Shaping a minibinder for a fly ACB domain

The starting design is a helical minibinder of 79 residues, and modelling gives it no settled position on its target, an ACB domain-containing protein from Schizophora flies. All structures here, and all verdicts on whether a change strengthens, weakens or maintains binding, are computed rather than measured.

The target sequence: MVSFEEAAELAKNFTKKPTDSEFLEFYGLFKQATVGDVNIEKPGVFDLKKKAMYEAWNSNKGLSQEAAKEAYVKVYEKYAPKYA

The starting binder: SRIERFERLIRRAYDASVAELRREGEDELAAIAERQFEILVKDGSLLEYARKASPRNRREYREVARRYEREEARAEARQ

Co-folded model of the target and the binder:
């Protein structure tokens, strides 16, 4: 089992680009793991990319940073066969 | 009502933004954005979301709604 830091580095170097949904799954857990609960202002309705990213992060609200790191590694392991 | 009109005008602006994403090839992000917007509209919470937004975001919502309101008024005047 790889560490969180290892998984994050390996995911940056995937040989194929994940879908937007898969990217957002990684992103939301990464922010929860490194920052904790969402701490930024809600983006405007029309900033569609920032809104999607905010909601992905916010969906993990309440998860400890340690639990988010563990969840991130599991997501990495789920997608590594497809993209590594 | 004014609330329903506000939400309809914002929906039109949102759909235009989604269409732009699709023209740029961002089809999956566009679909994600559509699902998120439908949740807001279904709950009737878009006005509350806008009212609780920052001053900058509230200005953006009002400016967008005003733009589409003027567009509808011009279209009606031609009929």
């Amino acid at each position: 089992m790889v560490s969180f830091e290892e998984a994050a580095e390996l995911a940056k170097n995937f040989t194929k680009k994940p879908t937007d949904s898969e990217f957002l799954e990684f992103y939301g857990l990464f922010k929860q793991a490194t920052v904790g609960d969402v701490n930024i202002e809600k983006p405007g309705v029309f900033d569609l990319k920032k809104k999607a990213m905010y909601e992905a992060w916010n969906s993990n609200k309440g998860l400890s940073q340690e639990a988010a790191k563990e969840a991130y590694v599991k997501v990495y392991e789920k997608y590594a066969p497809k993209y590594a | 009502s004014r609330i329903e009109r506000f939400e309809r005008l914002i929906r039109r602006a949102y759909d235009a933004s989604v269409a732009e994403l699709r023209r740029e090839g961002e089809d999956e992000l566009a679909a994600i954005a559509e699902r998120q917007f439908e949740i807001l509209v279904k709950d009737g919470s878009l006005l509350e979301y806008a009212r609780k937004a920052s001053p900058r975001n509230r200005r953006e919502y009002r400016e967008v709604a005003r733009r589409y309101e003027r567009e509808e008024a011009r279209a009606e005047a031609r009929q």

Each round modifies the baseline, meaning the best design so far, and substitutions carry forward only when their variant becomes the new baseline.

Round 1 changes Gln36 to Ser in the binder's second helix, and the variant is predicted to bind worse. Serine keeps the position polar but has much less reach. Neither design has a reliable placement on the target, so contacts cannot explain the difference.

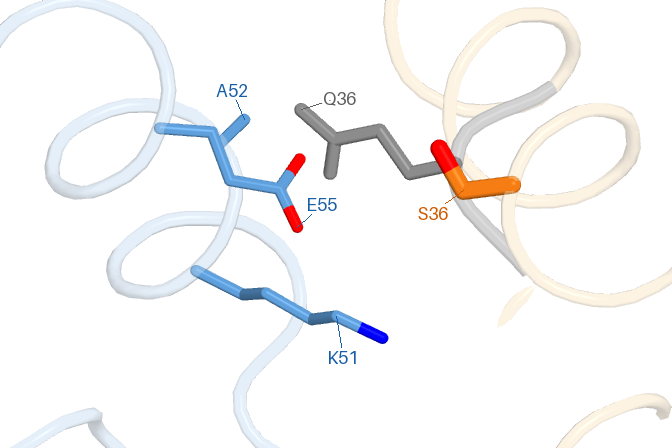
Binder Gln36 to Ser, with the old side chain in gray, the new one in orange, and target Lys51, Ala52 and Glu55 in blue. Each close-up shows one of several predicted models, with close polar atoms joined by dashes; the text counts only contacts that most of the models share.

Round 2 takes Ala13 to Ser in the binder's first helix, and predicted binding is worse. The substitution adds a hydroxyl and gives up some of alanine's preference for helices. Either could matter, but there is still no dependable interface to inspect.

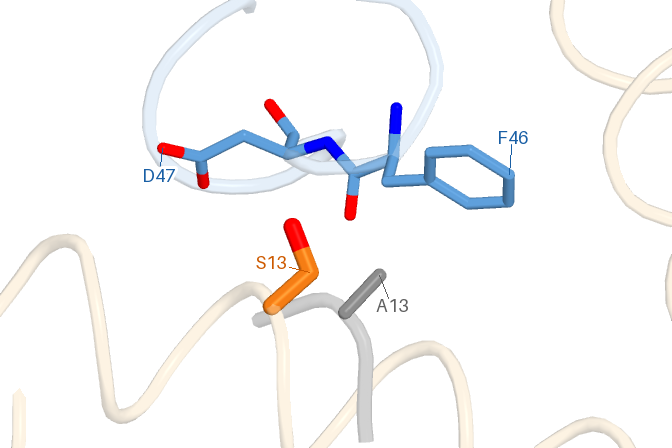
Binder Ala13 to Ser, with the designs superimposed beside target Phe46 and Asp47.

Round 3 changes Lys52 to Ser in the binder's third helix, and this design is predicted to bind better. It settles into a defined position, with the new serine hydrogen bonding to the target's Lys42. A plausible reading is that the old lysine brought positive charge toward another lysine, whereas serine offers a small, neutral partner. This becomes the baseline.

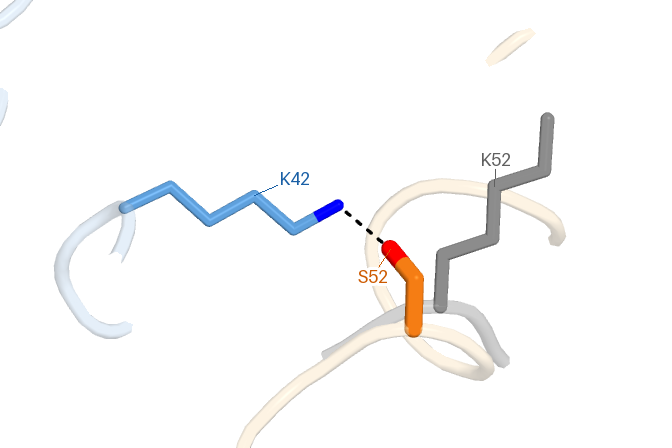
Binder Lys52 to Ser, shown with target Lys42.

In round 4, Val64 to Ile in the binder's fourth helix makes predicted binding worse. The valine rests against the target's Phe46, a loop residue, and with isoleucine the binder's placement becomes uncertain. Both side chains are branched and hydrophobic, so the extra carbon may simply fit poorly beside the ring.

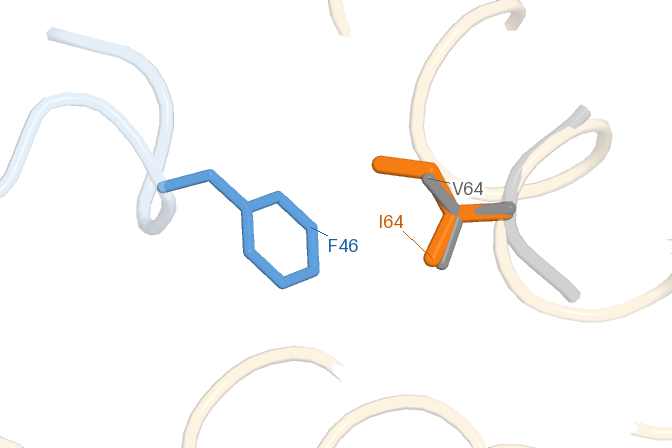
Binder Val64 to Ile, shown with target Phe46.

Round 5 pairs Ser17 to Asp in the binder's first helix with Leu29 to Arg in its second. The variant is predicted to bind far worse. In the baseline, Ser17 grazes the target's Phe46 and Leu48, while Leu29 lies against target Lys49 and makes a backbone hydrogen bond to target Asp20. No clear arrangement survives the change. A carboxylate beside hydrophobic groups could be costly, as could an arginine beside a lysine, and this round cannot separate the two.

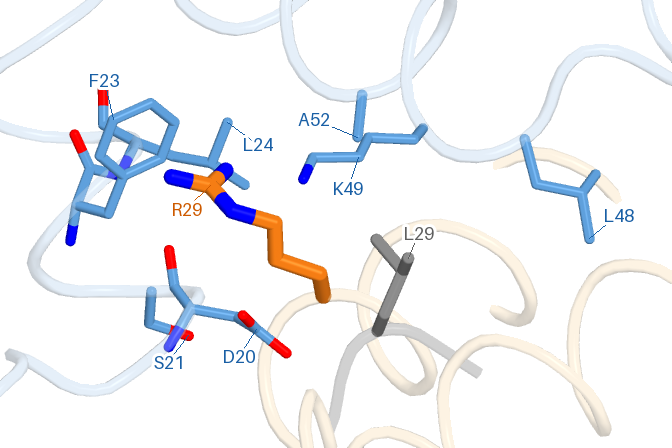
Binder Leu29 to Arg, with the designs superimposed beside target Asp20, Ser21, Phe23, Leu24, Leu48, Lys49 and Ala52.

Round 6 tries binder Gln36 to Leu, and predicted binding is far worse. Glutamine sits against the target's helical residues Ala52 and Glu55, while the leucine variant cannot be placed reliably. Since serine also fared worse, this partly charged patch may need both length and polarity.

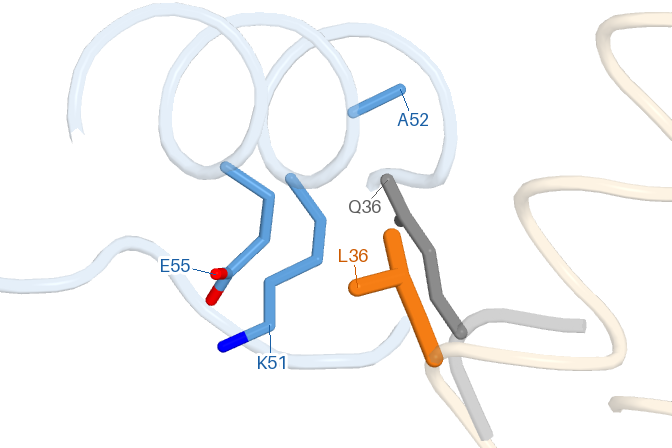
Binder Gln36 to Leu, shown with target Lys51, Ala52 and Glu55.

Round 7 combines binder Gln36 to Ala with Tyr49 to Glu, giving a design predicted to bind worse. Tyr49, in the third helix, nestles against the target's Lys42, Val45 and Lys51, with hydrogen bonds to target Lys42 and the backbone of Pro43. Glutamate might seem a good match for those lysines, but it lacks the ring's broad packing surface, and alanine lacks glutamine's reach. Either loss could explain why the variant has no well-defined interface.

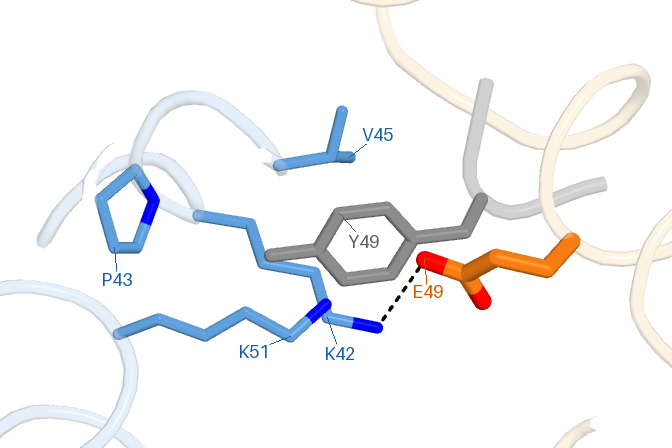
Binder Tyr49 to Glu, shown with target Lys42, Pro43, Val45 and Lys51.

Round 8 changes Ile10 to Val in the binder's first helix, and the prediction is worse binding. Isoleucine presses on the target's Phe46, and the shorter valine leaves the complex unresolved, perhaps because it covers the ring less well. Together with round 4, this suggests that a single carbon matters around this phenylalanine.

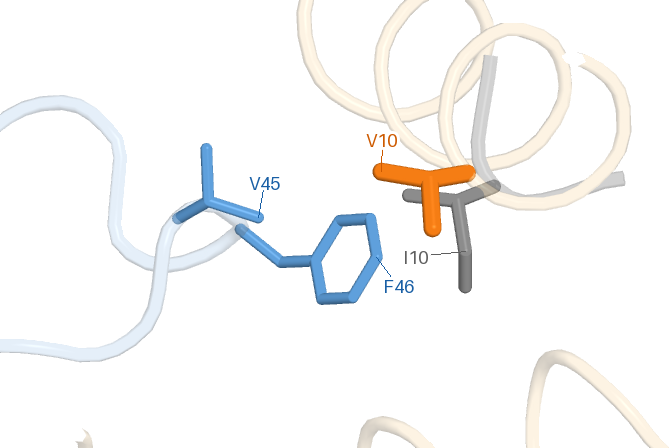
Binder Ile10 to Val, shown with target Val45 and Phe46.

Round 9 takes Ile32 to Lys in the binder's second helix, and the result is predicted to bind far worse. Isoleucine lies against the target's Asp20 and Leu24, whereas the lysine variant finds no convincing position. Lysine could in principle pair with the aspartate, but compact hydrophobic contact with the leucine appears to matter more.

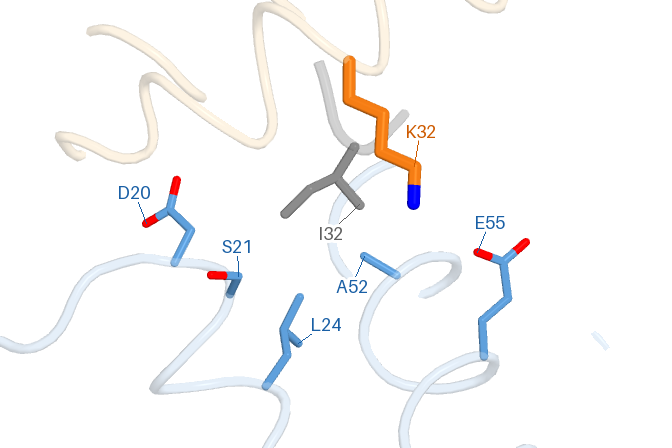
Binder Ile32 to Lys, shown with target Asp20, Ser21, Leu24, Ala52 and Glu55.

Round 10 makes two substitutions in the binder's first helix, Ser17 to Met and Val18 to Tyr, and predicted binding is worse. Both original residues just brush the target's Leu48, and the serine also skims target Phe46. Larger side chains might have filled out these contacts, yet the placement becomes uncertain. Crowding by one or both is a possible cause.

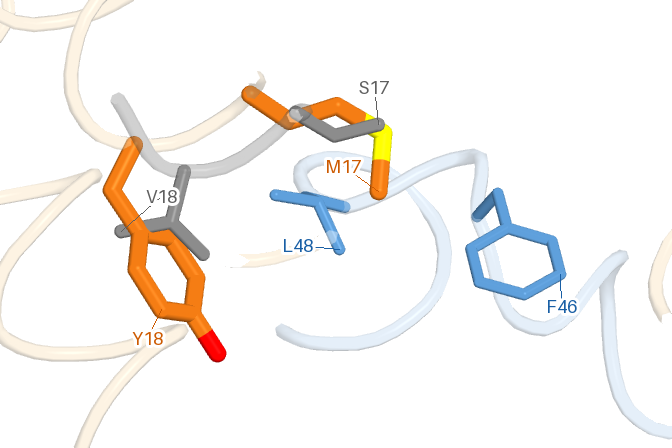
Binder Ser17 to Met and Val18 to Tyr, shown with target Phe46 and Leu48.

Round 11 changes binder Ala13 to Gly, and the variant is predicted to bind better. Alanine leans on the target's Phe46, but glycine hardly reaches it, and binder Tyr14 loses its contact with that ring too. Reduced contact does not explain a gain, especially as glycine usually destabilizes helices. With serine worse in round 2, the position may favor minimal bulk. Gly13 joins Ser52 in the baseline.

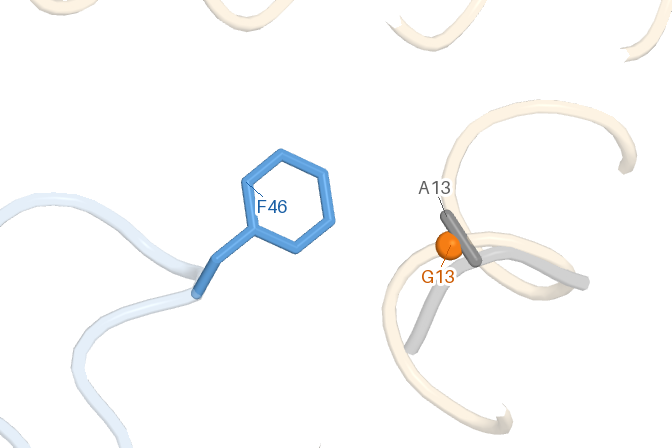
Binder Ala13 to Gly, shown with target Phe46.

Round 12 couples binder Gln36 to Glu with Tyr49 to Glu, and predicted binding is far worse. The glutamine's contacts with target Ala52 and Glu55, and the tyrosine's hold on the target loop, give way to an undefined interface. Repulsion between binder Glu36 and target Glu55 could add to the loss of the ring. That fits the larger drop than in round 7, although the baselines differ.

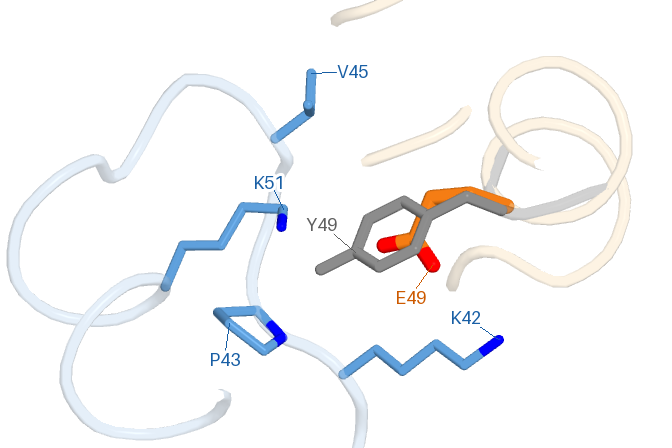
Binder Tyr49 to Glu, with the designs superimposed beside target Lys42, Pro43, Val45 and Lys51.

In round 13, Glu28 to Gly in the binder's second helix yields a design predicted to bind far worse. Glutamate hydrogen bonds to the backbone of the target's Asp20 and Ser21, and to that serine's side chain. These residues begin a helix, where exposed backbone NH groups typically welcome a carboxylate. Glycine has no side chain to offer, and the binder loses its defined position. The bonds seem to outweigh the like charge on target Asp20.

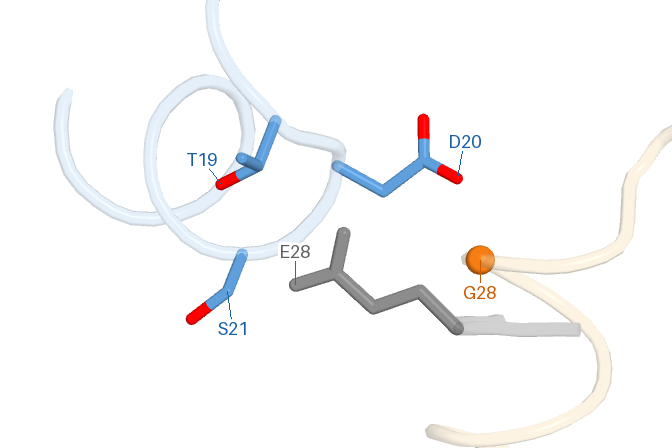
Binder Glu28 to Gly, shown with target Thr19, Asp20 and Ser21.

Round 14 combines binder Tyr14 to Phe with Glu28 to Asp, and the variant is predicted to bind far better. Tyrosine contacts the target's Val45 and Leu48, while phenylalanine keeps only Leu48. Aspartate preserves glutamate's hydrogen bonds on a shorter side chain. Elsewhere, binder Ile32 gains contact with target Ser21, and binder Tyr49 regains a backbone hydrogen bond to target Lys42. Removing a hydroxyl near a hydrophobic patch may help, or the shorter acid may seat the binder more snugly, but neither substitution is tested alone. Both enter the baseline.

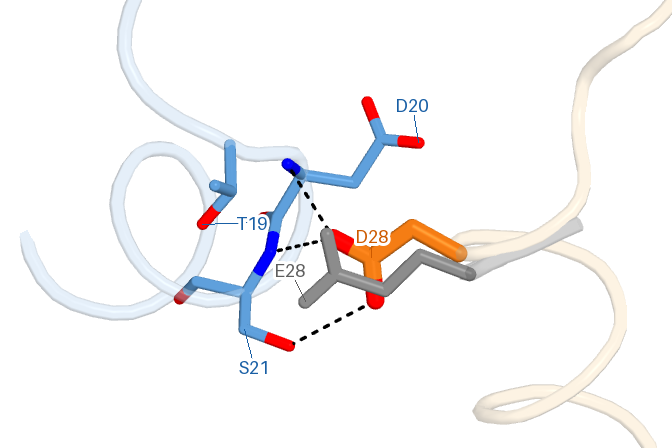
Binder Glu28 to Asp, shown with target Thr19, Asp20 and Ser21.

Round 15 pairs Leu21 to Met in the binder's first helix with Asn57 to Thr in its fourth, and the prediction is far worse binding. Leucine rests on the target's Leu48, asparagine lightly touches target Lys42, Pro43 and Gly44, and the variant has no trustworthy placement. Flexible methionine may pack less neatly, or branched threonine may disturb its helix.

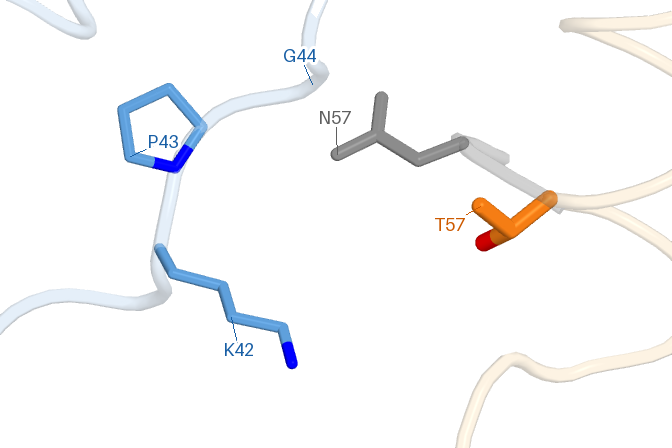
Binder Asn57 to Thr, with the designs superimposed beside target Lys42, Pro43 and Gly44.

Round 16 changes Glu26 to Lys in a binder loop, and predicted binding is about the same. Glutamate sits near the like charge of target Asp20, while lysine finds no lasting partner. Any repulsion here is probably minor, and the baseline keeps Glu26.

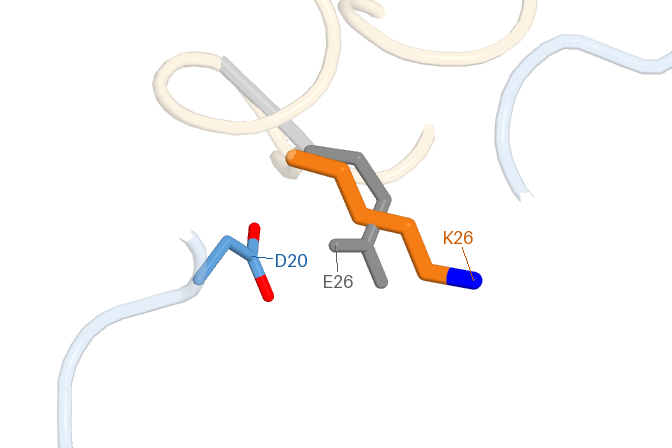
Binder Glu26 to Lys, shown with target Asp20.

The best design comes from round 14 and carries Ala13 to Gly, Tyr14 to Phe, Glu28 to Asp and Lys52 to Ser. It has a confidently modelled interface and is predicted to bind far better than the start.

Its sequence: SRIERFERLIRRGFDASVAELRREGEDDLAAIAERQFEILVKDGSLLEYARSASPRNRREYREVARRYEREEARAEARQ

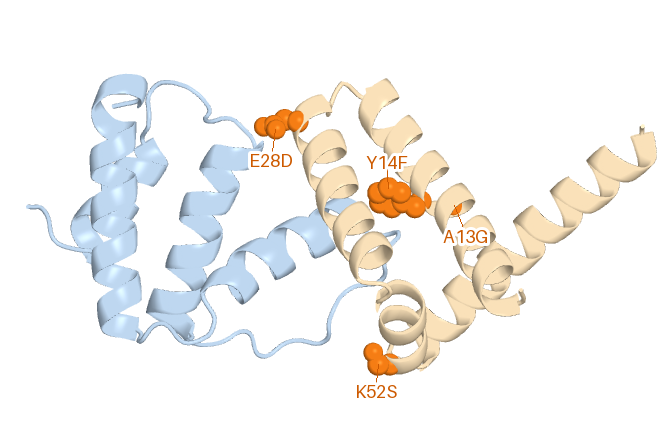
The final complex, with the target in pale blue, the binder in pale orange, and side chains that differ from the start as orange spheres.

The predictions favor a binder that fits closely around the target's Phe46 and Leu48. Binder Ile10, Tyr61 and Val64 supply hydrophobic surface for the phenylalanine, while Phe14, Val18, Leu21 and Ala33 do so for the leucine. Nearby, the preferred residues are small, with glycine at binder position 13 and serine at 17.

Around the target's Asp20, Ser21 and Leu24, the models favor a carboxylate at binder position 28, aspartate in the best design, supported by hydrophobic Leu29 and Ile32. A neutral glutamine at binder position 36 suits target Ala52 and Glu55. The target loop around Lys42 is best matched by the binder's aromatic Tyr49 and small, polar Ser52.

The predictions argue against removing the acid at binder position 28, resizing the side chains at 10 and 64, or enlarging 17 and 18 together. They also disfavor trading a packing residue for a charged one, even where the target offers an opposite charge close by.